Edits to a nanobody designed against the tellurium resistance protein TerW

A loop methionine lay at the centre of the site modelled on the tellurium resistance protein TerW. Together with a leucine and a cysteine, it offered the binder a nonpolar patch bordered by aspartates. All structures and binding outcomes described here came from computation, and none was measured.

Target sequence: MLLSPKQFRNFKLTLLLSHGKPVSKARIIRELNCSEPTLTRALRELRDLYCADIRFSKIGITYQLVDKGMLTKKDVKRIEELLAQHLSLKAEEATSHVFLDKEKKKPVSLSLRMSVIRKIDGLSHRLETTRSEIVEMVVDRFIEMLLKETLNSESPKQKMP

Starting nanobody sequence: QVQLVESGGGLVQAGGTLKLSCAASGSTSGISGMAWYRQAPGKQRELVASINSEGKINYADSVKGRFTISKDNAENTLYLRMNSLKPEDTAVYYCKALLLSDDSGVSYWGQGTQVTVSS

Co-folded model of the target and the binder:
């Protein structure tokens, strides 16, 4: 399963800190490829999520997970698995993109009912992804069903008035 | 999806005791930890106590020795026994559950229960 960028960053930050030793701010920023404001936000999110005590040291310019709060060893192992799955899927996607260079994205303009747009936006927000990804996901999952329905039924005949 | 319902709040005299309950329902098998928070008027929500599925318990310094967190796994119910209550403990108390096993890293919150400690 692919993680959203925020999920990936926060899980990776969790692993960097999970051993309980000081980790330099510079290393964290490099590993996460993020800005300092983004790191500050991510640290706040981890403190809140796990009820964890993550302390900053001015002397070493380091962060240290001094109390894991609710974070368990099982959770850390699960996060390792999720990150490995994410990276494997990203590598597979990148390889597929290189070999199938002809599957380029094109912008498309569509006029949709507002009720449909709200459904797309709702799922896009929940999954932290784009409208385009939601549309592709829905098409990929349901187009086969619609094709079978069309092939198994005759086209409706309109009666002439 | 997990629903949390708090109960047991009320009005009590300083020095008194209350026991809060938080009943968890829904897809509860994946809960890795639960916690009590509180929020007094005009203040930020603060952690009171937490317990994880490995049995690790943490308390805020302001409640150590007075409050006891516990969980009944058979009933999926989190408890907070509050002894030696002080007016400073007056707040809305919220239950929180952490779910990491479903790949979302999601927190669920209850609606809160009011605790009022009169001097």
């Amino acid at each position: 399963m692919l993680l959203s960028p925020k999920q990936f960053r926060n899980f990776k930050l969790t692993l960097l800190l999970s051993h309980g030793k000081p980790v330099s701010k510079a290393r964290i920023i490099r590993e996460l490829n993020c800005s300092e404001p983004t790191l500050t936000r991510a640290l706040r999110e981890l403190r809140d999520l796990y009820c964890a005590d993550i302390r900053f040291s001015k002397i070493g310019i380091t962060y240290q997970l001094v109390d894991k709060g609710m974070l368990t060893k099982k959770d850390v192992k699960r996060i390792e698995e999720l990150l490995a799955q994410h990276l494997s899927l990203k590598a597979e996607e990148a390889t597929s993109h290189v070999f199938l260079d002809k599957e380029k994205k094109k912008p498309v303009s569509l006029s949709l009912r507002m009720s449909v747009i709200r459904k797309i936006d709702g799922l896009s927000h929940r999954l932290e992804t784009t409208r385009s990804e939601i549309v592709e996901m829905v098409v990929d999952r349901f187009i086969e069903m619609l094709l079978k329905e069309t092939l198994n039924s005759e086209s409706p005949k309109q009666k002439m008035p | 999806q997990v629903q949390l319902v708090e109960s047991g709040g009320g009005l009590v005299q300083a020095g008194g005791t209350l026991k809060l309950s938080c009943a968890a329902s829904g897809s509860t098998s994946g809960i890795s930890g639960m916690a009590w928070y509180r929020q007094a008027p005009g203040k930020q929500r603060e952690l009171v106590a937490s317990i994880n599925s490995e049995g690790k318990i943490n308390y805020a310094d302001s409640v150590k020795g007075r409050f006891t967190i516990s969980k009944d796994n058979a009933e999926n119910t989190l408890y907070l026994r509050m002894n030696s209550l002080k007016p400073e403990d007056t707040a809305v108390y919220y239950c929180k559950a952490l779910l990491l096993s479903d790949d979302s890293g999601v927190s669920y919150w209850g609606q809160g229960t009011q605790v009022t400690v009169s001097s």

Residues were numbered sequentially along each chain, without an antibody numbering scheme. In the starting design, the binder's framework residues Tyr37 and Leu47 rested on target Cys51. Its second binding loop, CDR2, covered target Met70 and Thr72 and made polar contacts with Asp67, while CDR3 reached target Asp48, Leu49, Met70 and Asp75. Each trial edited the best design so far, called the incumbent, and was compared with it.

In trial 1, Leu100→Asn and Asp103→Trp, both in CDR3, seemed to hurt predicted binding. Binder Leu100 had rested against target Asp75, and the asparagine formed a hydrogen bond with it instead. Binder Asp103 had only grazed target Gln7, whereas the tryptophan lay along the helix bearing Asp75, Arg78 and Leu82. These added contacts did not explain the decline, and neither edit was tested alone. The starting design remained the incumbent.

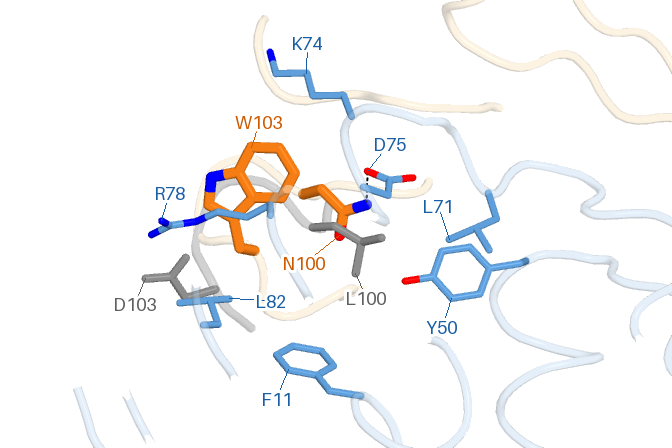
Leu100→Asn and Asp103→Trp near target Asp75, Arg78 and Leu82, with old side chains in gray, new ones in orange and target residues in blue. Only one of the repeated predictions is pictured each time, with dashes for its possible hydrogen bonds; the text goes by what most predictions agree on, which may be fewer bonds.

In trial 2, Lys96→Arg in CDR3 made the modelled interaction stronger than the incumbent's. Both side chains donated hydrogen bonds to the backbone of target Asp48 and Leu49, near the end of a helix. Arginine's broad guanidinium group may have met those carbonyls with better geometry in this design, although the unchanged partners left the reason uncertain. The edit was carried forward.

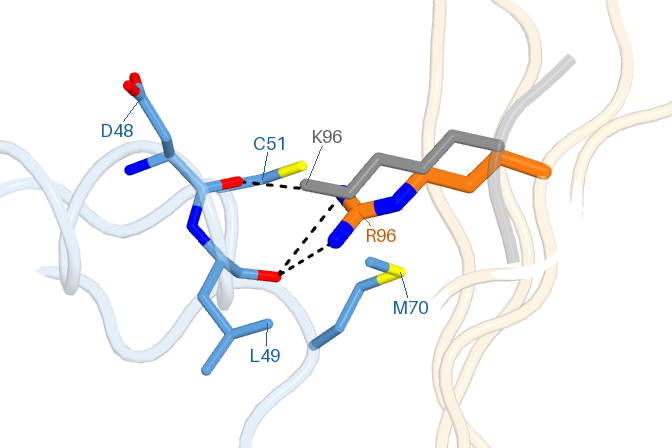
Lys96→Arg beside target Asp48, Leu49, Cys51 and Met70.

In trial 3, the CDR1 variant Ser32→Asp was predicted to bind far worse than the incumbent. Binder Ser32 had formed a hydrogen bond with target Asp75, and the variant could not be placed reliably on the target. A plausible cause was the exchange of a small hydrogen-bond donor for a carboxylate facing another negative charge. Serine was retained.

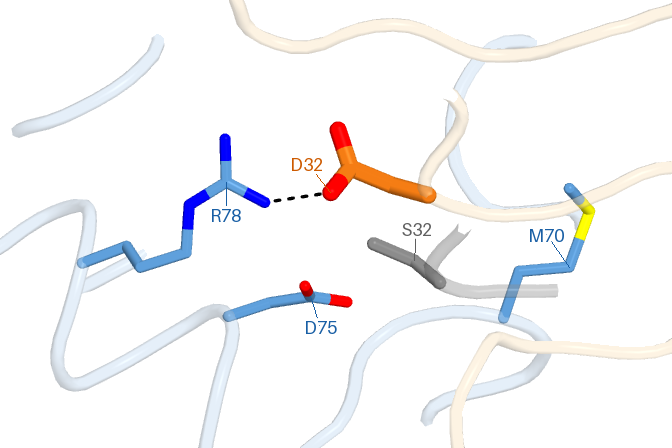
Ser32→Asp with target Met70, Asp75 and Arg78.

Trial 4 combined Gly33→Ala in CDR1 with Lys56→Ser in CDR2, and computed affinity showed a large decline. Binder Gly33 had lain at the edge of target Met70, and binder Lys56 had formed a salt bridge with target Asp67. No dependable model of the new complex emerged. Serine could not preserve that charge pair, and alanine might have crowded the interface or strained the loop, but this trial could not separate the effects. Both edits were dropped.

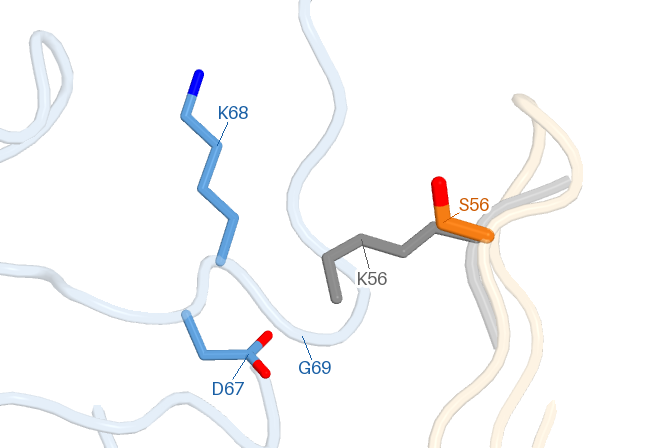
Lys56→Ser laid onto the earlier design's pose, near target Asp67, Lys68 and Gly69.

In trial 5, the CDR3 edits Leu98→Phe and Gly105→Trp appeared to help predicted binding. The phenylalanine kept leucine's contacts with target Leu49 and Met70 and added Cys51. Where glycine had scarcely reached target Leu49, the tryptophan hydrogen-bonded to its backbone and packed against Leu49, Tyr50, Met70, Leu71 and Asp75. Elsewhere, binder Arg96 traded its bond to the target Leu49 backbone for a salt bridge with Asp48, binder Leu100 reached target Phe11 and Arg78, and CDR2 lost some packing on target Met70 and Thr72. Burial of more nonpolar surface probably contributed, though neither edit could be credited from this trial alone. Both were carried forward.

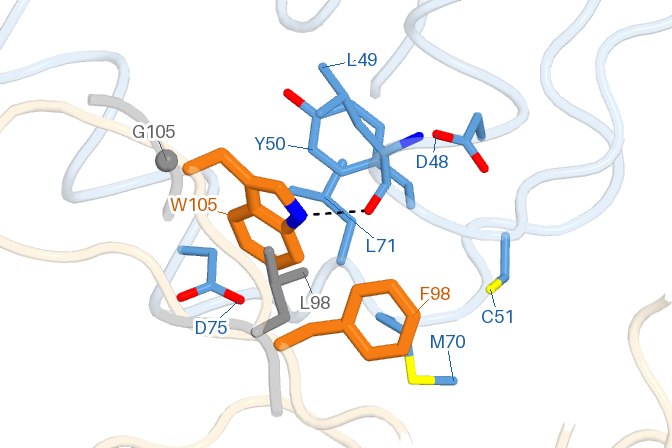
Leu98→Phe and Gly105→Trp among target Leu49, Tyr50, Cys51, Met70, Leu71 and Asp75.

In trial 6, Ile51→Tyr in CDR2 left the modelled interaction about as strong as the incumbent's. Either side chain made only marginal contact with target Met70, so the ring and its hydroxyl apparently had little to engage. The incumbent kept isoleucine.

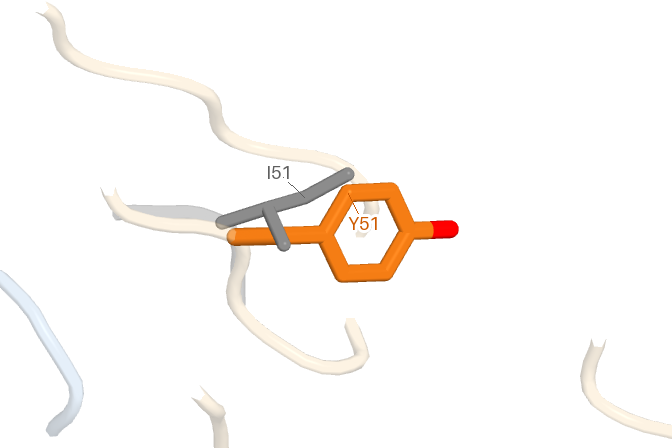
Ile51→Tyr, with no target residue close enough to be drawn.

In trial 7, the CDR3 variant Asp103→Pro bound far worse than the incumbent, according to the prediction. Proline preserved the aspartate's backbone hydrogen bond to target Gln7 and its packing against Leu82, but the binder shifted on the target. Binder Leu100 moved from target Phe11 and Arg78 to Leu49 and Tyr50, and binder Arg96 lost its bond to the target Asp48 backbone, while binder Asn52 regained target Thr72. Proline restricts backbone angles and may have forced the loop into a less suitable shape. The edit was discarded.

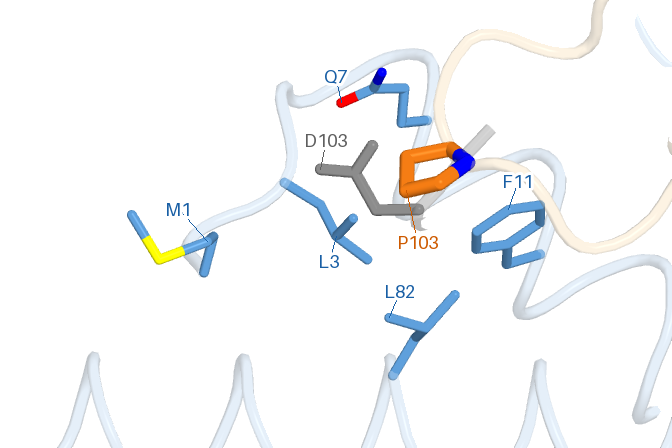
Asp103→Pro near target Met1, Leu3, Gln7, Phe11 and Leu82.

Trial 8 paired Ser32→Arg with Arg96→Leu, and computed affinity fell far below the incumbent's. The edits removed the hydroxyl that had bonded to target Asp75 and the guanidinium that had engaged the backbone and carboxylate of target Asp48. The variant had no reliable placement, so its contacts were unknown. Arginine may have been too bulky at binder position 32 despite its complementary charge, or leucine may have left polar target groups unpartnered. Neither edit was kept.

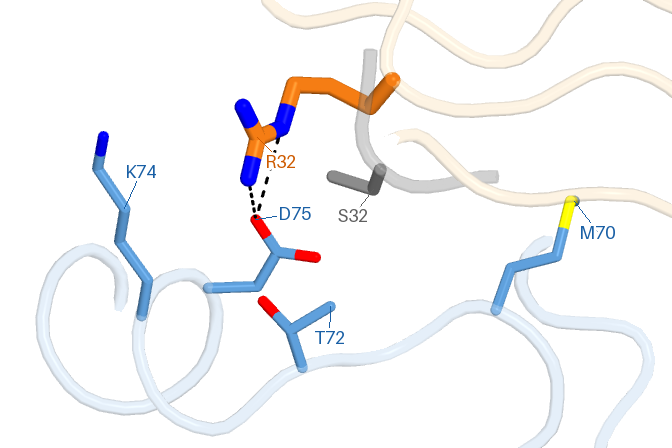
Ser32→Arg with target Met70, Thr72, Lys74 and Asp75.

In trial 9, Ile51→Tyr together with Phe98→Leu seemed to improve predicted binding. The tyrosine again only skirted target Met70, while the leucine held target Leu49 and Met70 and gave up Cys51. Binder Asn52 regained target Thr72, and the backbone of binder Asp102 bonded to target Arg78. Binder Arg96 lost its salt bridge but replaced binder Trp105 as a partner of the target Leu49 backbone, and binder Leu100 left target Leu82.

Because Ile51→Tyr alone had been neutral in the same incumbent, the gain pointed to Phe98→Leu, perhaps because the smaller side chain let CDR3 settle better. By inference, Trp105 had supplied the benefit in trial 5. The variant carrying Tyr51 and Leu98 became the incumbent.

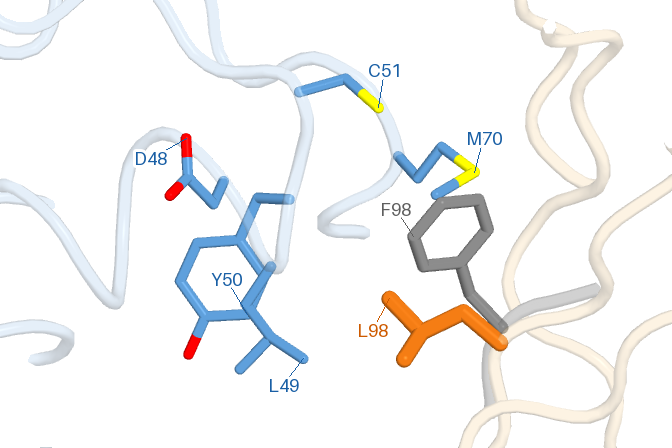
Phe98→Leu beside target Leu49, Tyr50, Cys51 and Met70.

In trial 10, Lys56→Ser and Trp105→Thr made the modelled interaction much weaker than the incumbent's. The serine lost the salt bridge with target Asp67 and merely brushed Gly69. Binder Trp105 had covered target Phe11, Leu49, Tyr50, Leu71 and Asp75 and hydrogen-bonded to Tyr50, whereas threonine retained only Leu49. Binder Asp103 also lost target Leu82, and binder Ser104 its bond to target Gln7. New packing by binder Leu98 and Leu100, on target Tyr50 and Asp75 respectively, evidently did not compensate. Threonine looked too small to replace the indole, although the paired edit prevented firm attribution. The incumbent stood.

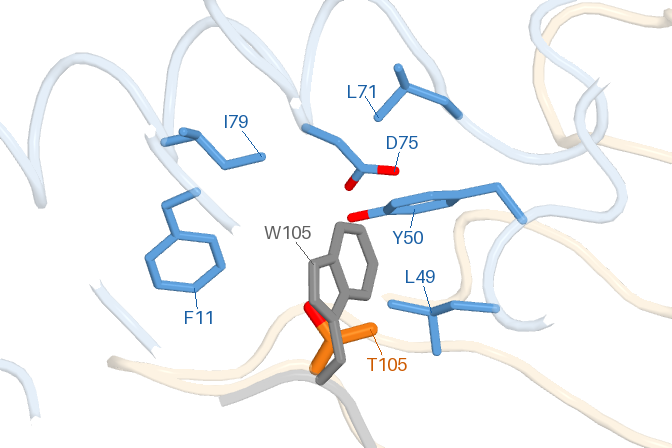
Trp105→Thr among target Phe11, Leu49, Tyr50, Leu71, Asp75 and Ile79.

In trial 11, the Arg96→Glu variant was predicted to bind about as well as the incumbent. Glutamate gave up the hydrogen bond to the target Leu49 backbone and hardly contacted Met70, while binder Lys56 gained packing against target Lys68. Tolerance of a charge reversal suggested that this design did not depend on a positive residue here, possibly because Trp105 now anchored the loop. Arginine was retained.

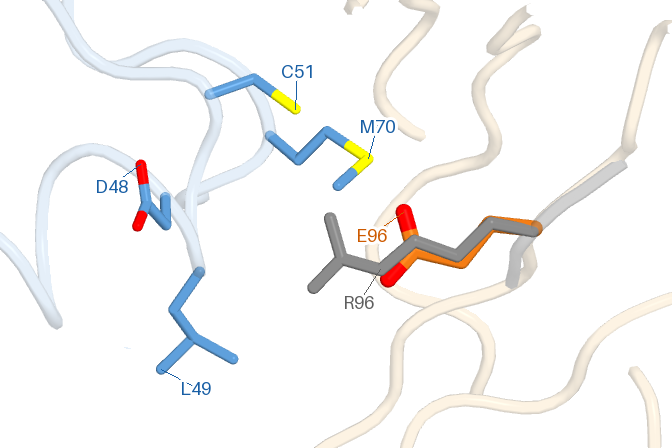
Arg96→Glu near target Asp48, Leu49, Cys51 and Met70.

Trial 12 introduced Tyr51→Phe in CDR2 and Ser107→Asp in CDR3, and computed affinity showed no clear departure from the incumbent's. Before and after, binder position 51 only grazed target Met70, and position 107 only grazed target Leu49. Both seemed too peripheral for a lost hydroxyl or an added charge to matter. Neither edit was adopted.

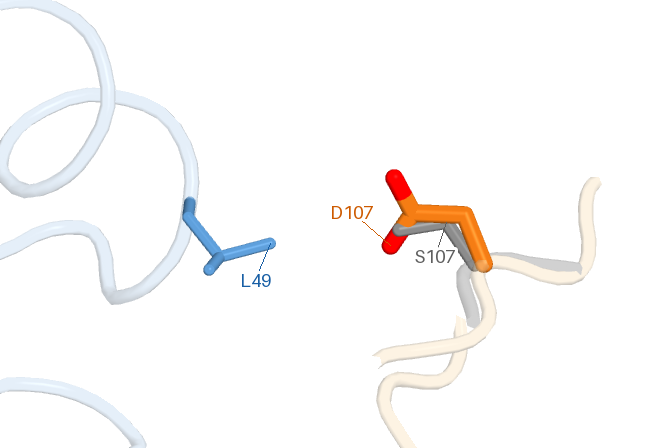
Ser107→Asp with target Leu49.

In trial 13, the CDR1 edits Gly33→Trp and Met34→Arg appeared to hurt predicted binding severely. Both original residues had made only glancing contact with target Met70, and the variant yielded no trustworthy bound arrangement. Lost contacts therefore explained little. Tryptophan might not have fitted where glycine sat, or arginine might have disturbed a position that usually faces the nanobody core. The incumbent was unchanged.

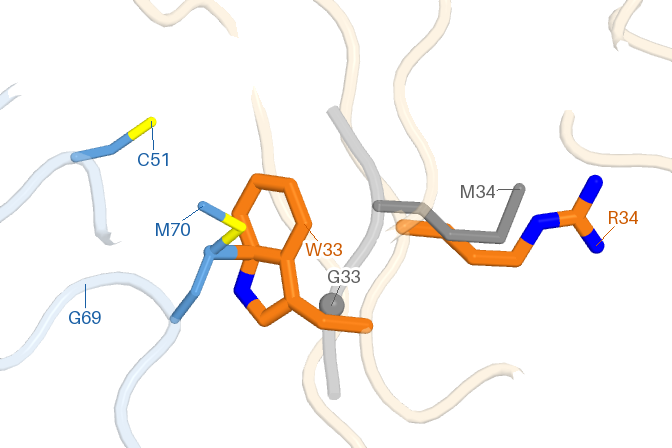
Gly33→Trp and Met34→Arg near target Cys51, Gly69 and Met70.

In trial 14, Ser32→Thr with Arg96→Lys weakened the modelled interaction relative to the incumbent. Threonine kept the hydrogen bond to target Asp75 and added packing against it, and lysine bonded to the backbone of target Asp48 as well as Leu49. Binder Trp105 gained target Ile79, but the backbone of binder Asp102 lost target Arg78. The contacts gave no clear reason for the decline. It agreed with the preference for arginine over lysine in trial 2, though threonine could also have contributed. Both edits were dropped.

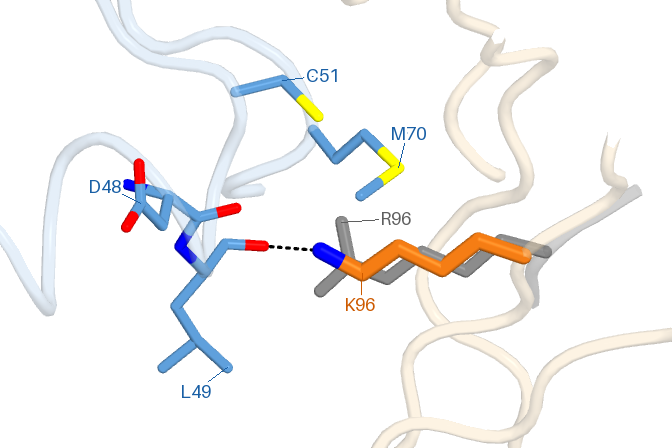
Arg96→Lys beside target Asp48, Leu49, Cys51 and Met70.

In trial 15, the variant with Tyr51→Ile and Lys56→Ser was expected to bind much as the incumbent did. Binder position 51 stayed at the margin of target Met70, and the serine again lost the salt bridge with target Asp67. Binder Asn52 gained a hydrogen bond to the target Leu71 backbone, and binder Leu98 reached target Tyr50. The salt bridge thus seemed dispensable, making Trp105→Thr the likelier cause in trial 10 and, less directly, Gly33→Ala in trial 4. The incumbent was kept.

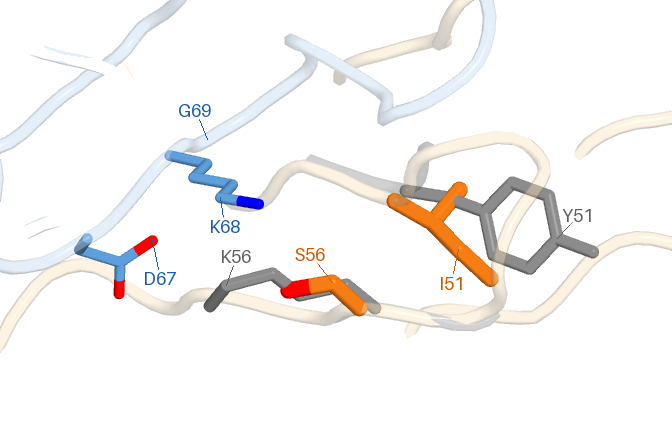
Tyr51→Ile and Lys56→Ser with target Asp67, Lys68 and Gly69.

The best design overall came from trial 9 and differed from the start by Ile51→Tyr, Lys96→Arg and Gly105→Trp. It was predicted to bind far better than the starting nanobody, and its interface was modelled with confidence.

Final nanobody sequence: QVQLVESGGGLVQAGGTLKLSCAASGSTSGISGMAWYRQAPGKQRELVASYNSEGKINYADSVKGRFTISKDNAENTLYLRMNSLKPEDTAVYYCRALLLSDDSWVSYWGQGTQVTVSS

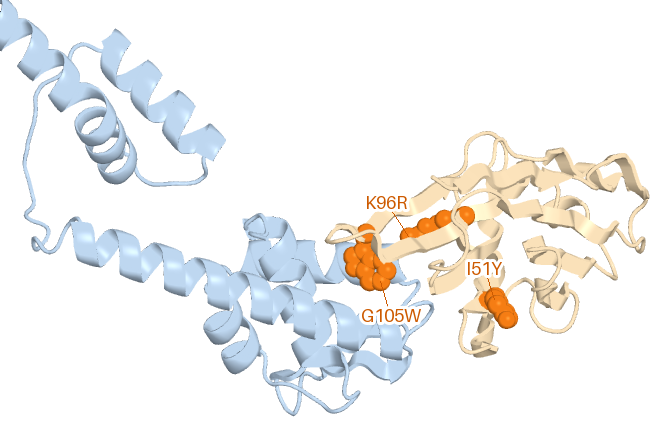
The whole final complex, with the target in pale blue, the binder in pale orange and side chains that differ from the start as orange spheres.

The predictions favored a large aromatic residue at binder position 105, where tryptophan covered target Phe11, Leu49, Tyr50 and Leu71, and leucine over phenylalanine at position 98, against target Leu49 and Met70. They also favored keeping the binder's small Ser32 opposite target Asp75, with glycine next to it. Binder Leu100 and the polar residues 102 to 104 extended the interface to target Gln7, Arg78 and Leu82, while binder Asn52, Glu54 and Asn58 lined the target segment from Asp67 to Lys73. Arginine was preferred to lysine at binder position 96, although glutamate was tolerated in the best design, and positions 51, 56 and 107 appeared permissive. The changes to avoid were an acid at binder position 32, proline at 103 and, on the less certain evidence of paired edits, added bulk at 32 to 34, a small residue at 105, or Asn100 combined with Trp103.